Q: What is the target, and where does the binder sit?

A: It is bS16, a protein of the bacterial small ribosomal subunit. The site combines a patch of tyrosines and prolines with several basic side chains. All structures and binding effects here come from computation, not measurement.

Q: Here is the target: MAAKIRLARAGAKGRPYYRIVVADSRSPRDGKYIAKVGNYNPLLPSDSPERVVADAEKIKHWLSVGAQPTATVKRLLRGSELGLSA

And the starting 93-residue minibinder: SDELERLFAEGDPDELLDLADEIAEIIEKYGSEIEDEVVRKLRKYVLRAFRRALKEEGNDDKVFALIVIGDVLAPIDPEVMKEIKKILEEASQ

How do they meet?

A: Binder helix 2 faces target R29 and T70 to T72. Helix 4 covers target P16, Y18, Y40, P42 and L43, with salt bridges on either side.

Q: The first step makes D21->L and E28->R in helix 2. What happens?

A: Predicted affinity decreases sharply, and no reliable binding mode emerges. Binder D21 pairs with target R29 and hydrogen-bonds to T72, which leucine's side chain cannot do. Arginine near target K74 may add repulsion.

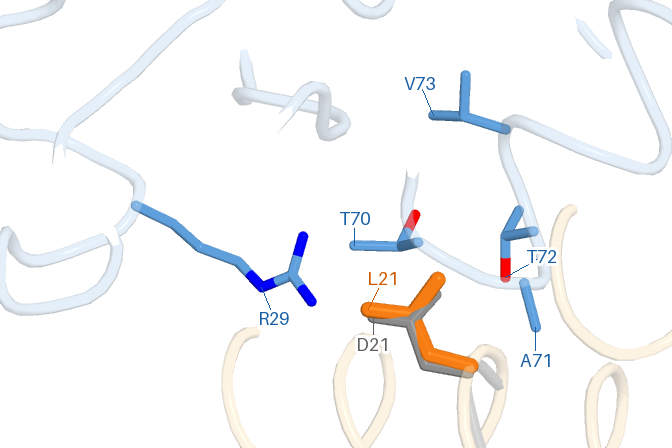
D21->L overlaid on the earlier pose near target R29, T70 and T72, with the old side chain gray, the new orange and target residues blue. Throughout, dashed lines are the polar contacts of just the one model drawn; the description keeps to bonds found in a majority of the models.

Q: What about D18->Q and A24->M in helix 2, with F64->E in helix 4?

A: They are predicted to impair binding. Q18 loses the salt bridge to target R29. E64 gains one to target R9 but leaves P42 and L43, while M24 reaches target R75. The losses apparently outweigh the gains.

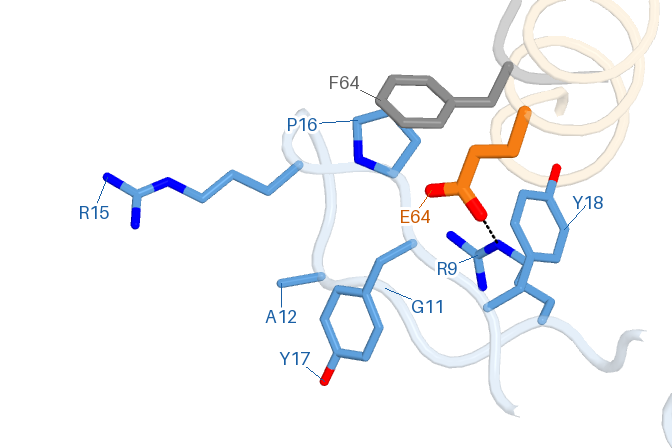
F64->E beside target R9, P16 and Y18.

Q: And K41->M in helix 3, with F64->M?

A: Predicted affinity is much higher, and this becomes the current lead. M64 keeps target P16, Y18 and P42 and adds Y17, while binder P75 now meets target R75. Flexible methionine may fit this patch better than a rigid ring. M41 has no lasting target contact, though its contribution is not separated.

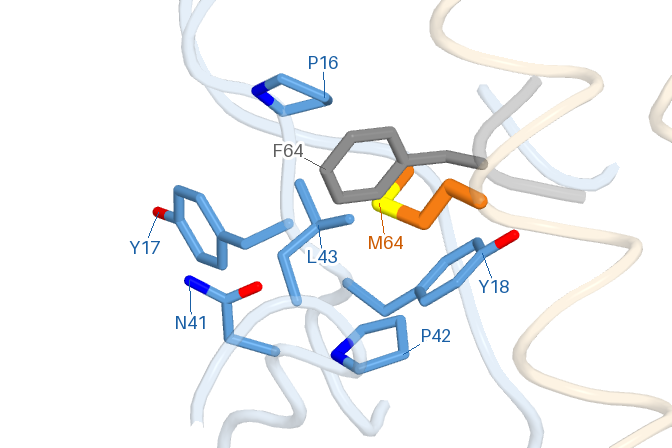
F64->M among target P16, Y17, Y18 and P42.

Q: How do D14->N and I26->M in helix 2 fare, with D60->E in helix 4?

A: They are predicted to stabilize the complex, and all three join the current lead. N14 hydrogen-bonds to target D30, where aspartate presents a like charge. E60 trades a hydrogen bond to the backbone of target G14 for packing against G14 and P16. M26 stays off the interface. No single mutation can take the credit.

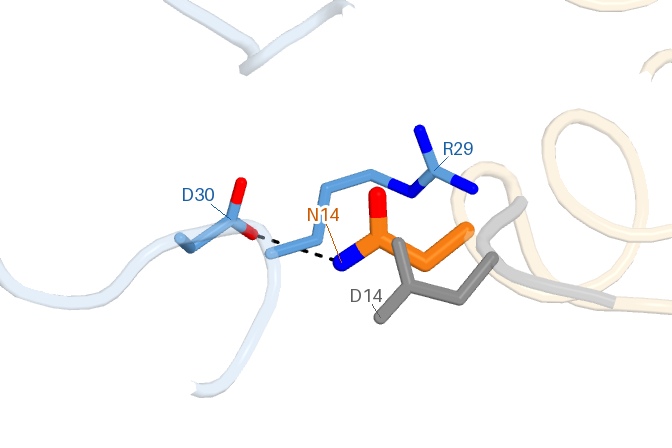
D14->N beside target R29 and D30.

Q: What of D61->G in helix 4 and K85->I in helix 5?

A: This is expected to be a much weaker binder. Glycine gives up the salt bridge to target R9 and most packing against P16, and may loosen the helix. Position 85 has no steady partner either way.

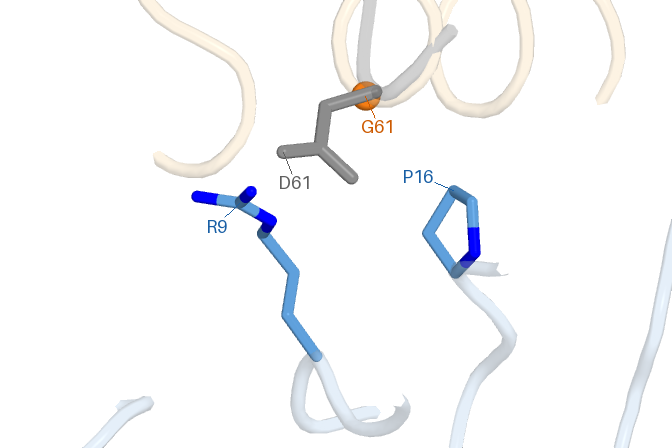
D61->G near target R9 and P16.

Q: Suppose helix 2 takes N14->L, L17->P and D18->N?

A: Predicted affinity decreases steeply, and the binder shifts. All three now only graze target R29, having lost the hydrogen bond to target D30, the packing against Y18 and the R29 salt bridge. Proline probably also distorts the helix.

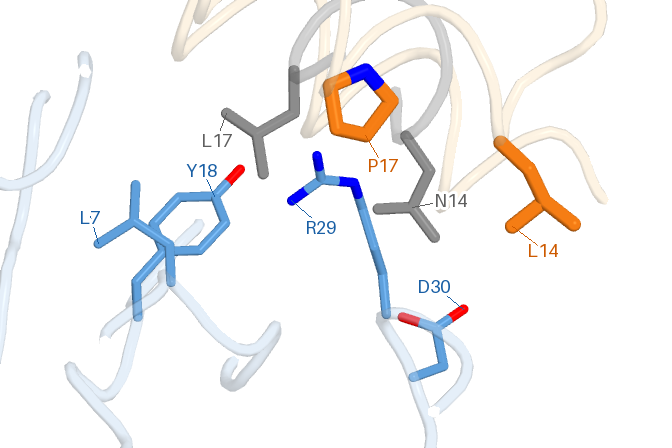
L17->P and N14->L near target Y18, R29 and D30.

Q: And N14->D, D21->T and E28->Q, in the same helix?

A: They are predicted to destabilize the complex greatly. T21 still hydrogen-bonds to target T72 but loses the R29 salt bridge, and Q28 loses the one to target K74. New bridges from D14 to target R9 and R29 apparently cannot compensate.

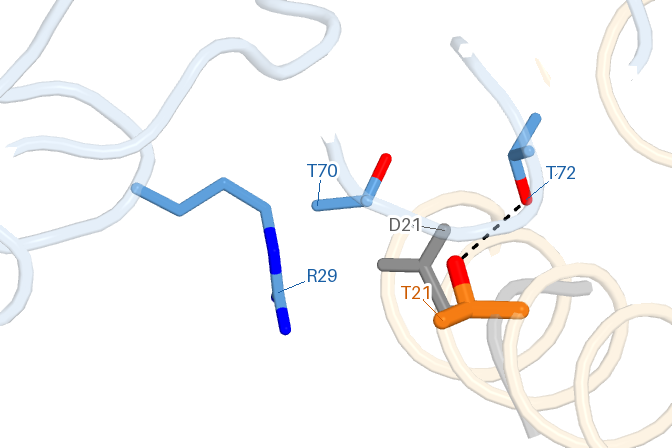
D21->T beside target R29, T70 and T72.

Q: What do I76->V in helix 4 and K85->I do?

A: Predicted affinity is essentially unchanged, so neither is kept. Neither position steadily touches the target. Since K85->I is tolerated here, D61->G probably caused the loss in their shared step.

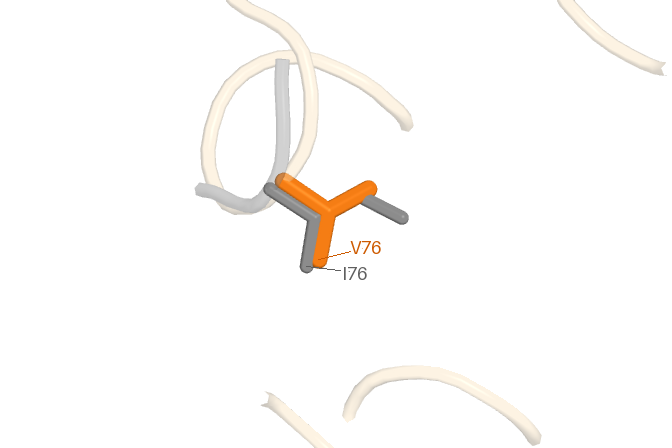
I76->V, with no target residue close enough to draw.

Q: How about N14->D with A65->M in helix 4 and M81->I in helix 5?

A: Predicted affinity is far lower. D14 pairs with target R9 instead of contacting R29 and D30, and I81 loses a faint contact with target R51. M65 only brushes target Y18, while binder V68 loses that ring, perhaps because the added bulk disturbs nearby packing.

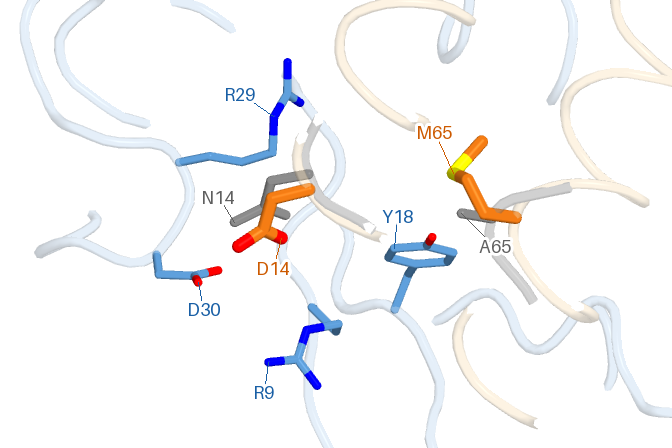
N14->D and A65->M near target R9, Y18, R29 and D30.

Q: And E25->M in helix 2, with V68->W in helix 4?

A: The pair is predicted to impair binding severely, leaving the binder's placement uncertain. In the current lead, E25 rests against target A71, and V68 nestles among target Y18, Y40 and P42. Tryptophan is plausibly too large for that space.

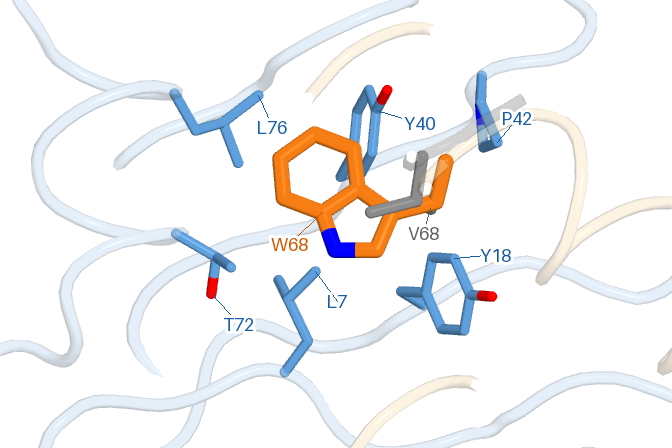
V68->W among target Y18, Y40 and P42.

Q: What follows from L17->Y, D21->W and E28->I?

A: A far weaker binder is expected, again with no dependable arrangement. The acids that pair with target R29 and K74 are gone, and two large rings may crowd the area around R29.

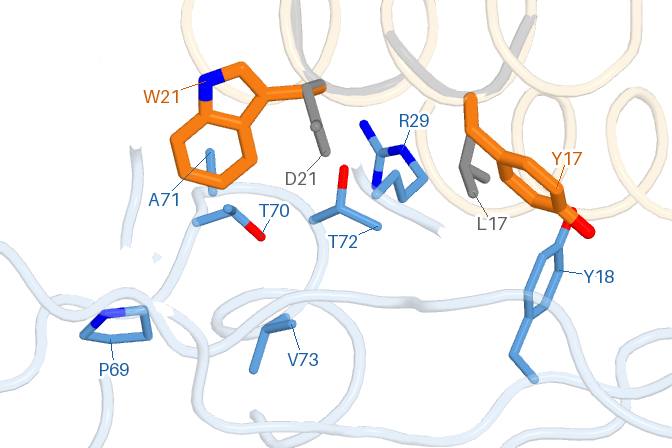
D21->W and L17->Y overlaid on the earlier pose near target Y18, R29 and T72.

Q: What if A20->L, also in helix 2, accompanies D21->L and E28->R?

A: Predicted affinity decreases greatly, and the binder docks differently. L21 lies against target A71, T72 and R75, L20 finds no steady partner, and R28 approaches the like-charged target R78. Hydrophobic contact seems a poor substitute for the two lost salt bridges.

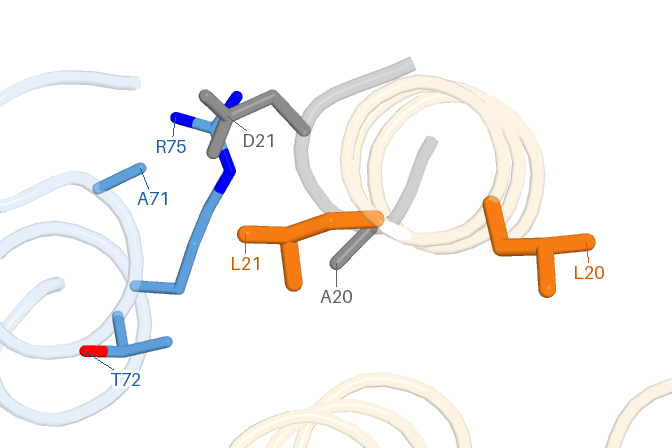
D21->L and A20->L near target A71, T72 and R75, with the old binder overlaid on the new pose.

Q: How does a step with A24->L, E60->D and M64->F turn out?

A: It is predicted to destabilize the complex strongly. D60 loses the packing against target G14 and P16, L24 reaches target R75, and binder E28 switches from target K74 to R78. F64 keeps all of methionine's partners, so its contacts alone do not explain the loss, although binder V68 slips off target P42.

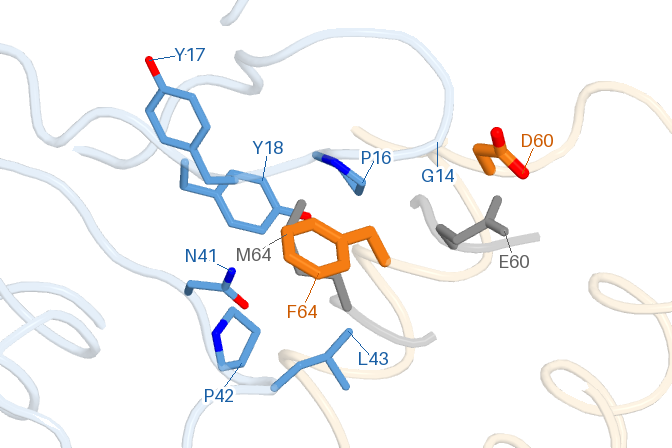
M64->F and E60->D near target G14, P16, Y18 and P42.

Q: And L17->W with A24->I?

A: Predicted affinity is much lower. W17 adds target L7, and I24 adds target T72 and R75, but the binder shifts and loses its links to target D30 and K74. The extra bulk may push these polar pairs apart.

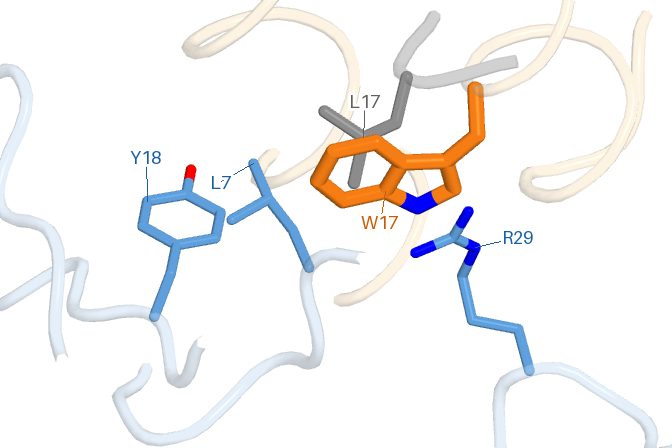
L17->W beside target L7, Y18 and R29.

Q: What about V39->I in helix 3 and E79->D in helix 5?

A: Predicted binding stays about the same, and the current lead stands. Both mutations are conservative, and neither position holds a target contact before or after.

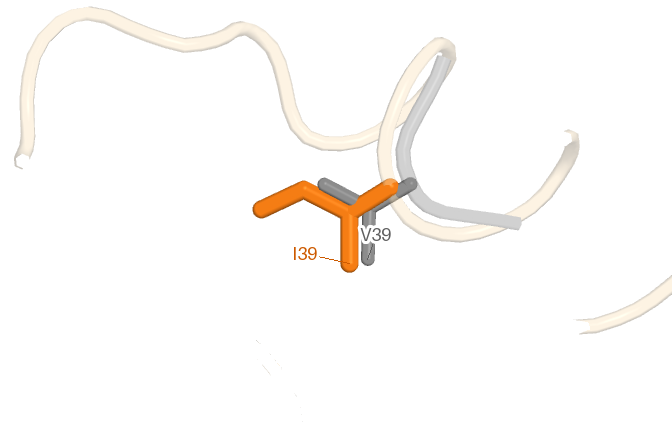
V39->I, with no target residue near enough to show.

Q: And D18->W with E25->F?

A: They are predicted to impair binding greatly. The salt bridge from binder D18 to target R29 disappears, as does the packing of E25 against target A71, and neither ring settles on the target.

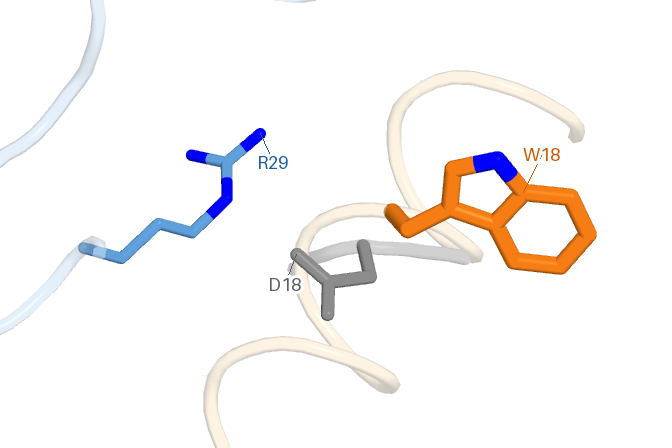
D18->W near target R29.

Q: Which design comes out best overall?

A: The one carrying D14->N, I26->M, K41->M, D60->E and F64->M, with a confidently modelled interface and far higher predicted affinity than the start.

Its sequence is: SDELERLFAEGDPNELLDLADEIAEMIEKYGSEIEDEVVRMLRKYVLRAFRRALKEEGNEDKVMALIVIGDVLAPIDPEVMKEIKKILEEASQ

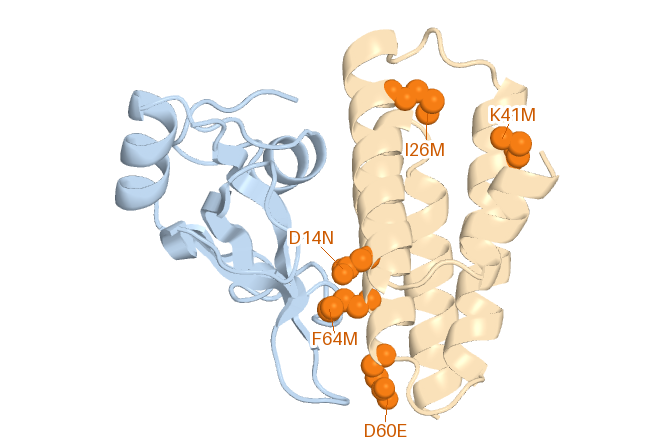
The final complex, with the target pale blue, the binder pale orange and the mutated side chains as orange spheres.

Q: What does this target want from a binder?

A: The predictions favor moderately sized hydrophobic residues on helix 4: M64, I67 and V68 over the patch around target Y18 and P42. Acids flank them, with E60 against target G14 and P16, D61 pairing with target R9, and D71 engaging target Y40 and R51.

On helix 2, they favor D18 and D21 around target R29, E28 opposite target K74, neutral N14 beside target D30, L17 against target Y18, and small A24 against target A71.

They disfavor removing those acids, adding bulk at binder positions 17, 24, 65 or 68, and putting proline or glycine in the contact helices. Because the mutations come in groups, each of these preferences remains an inference.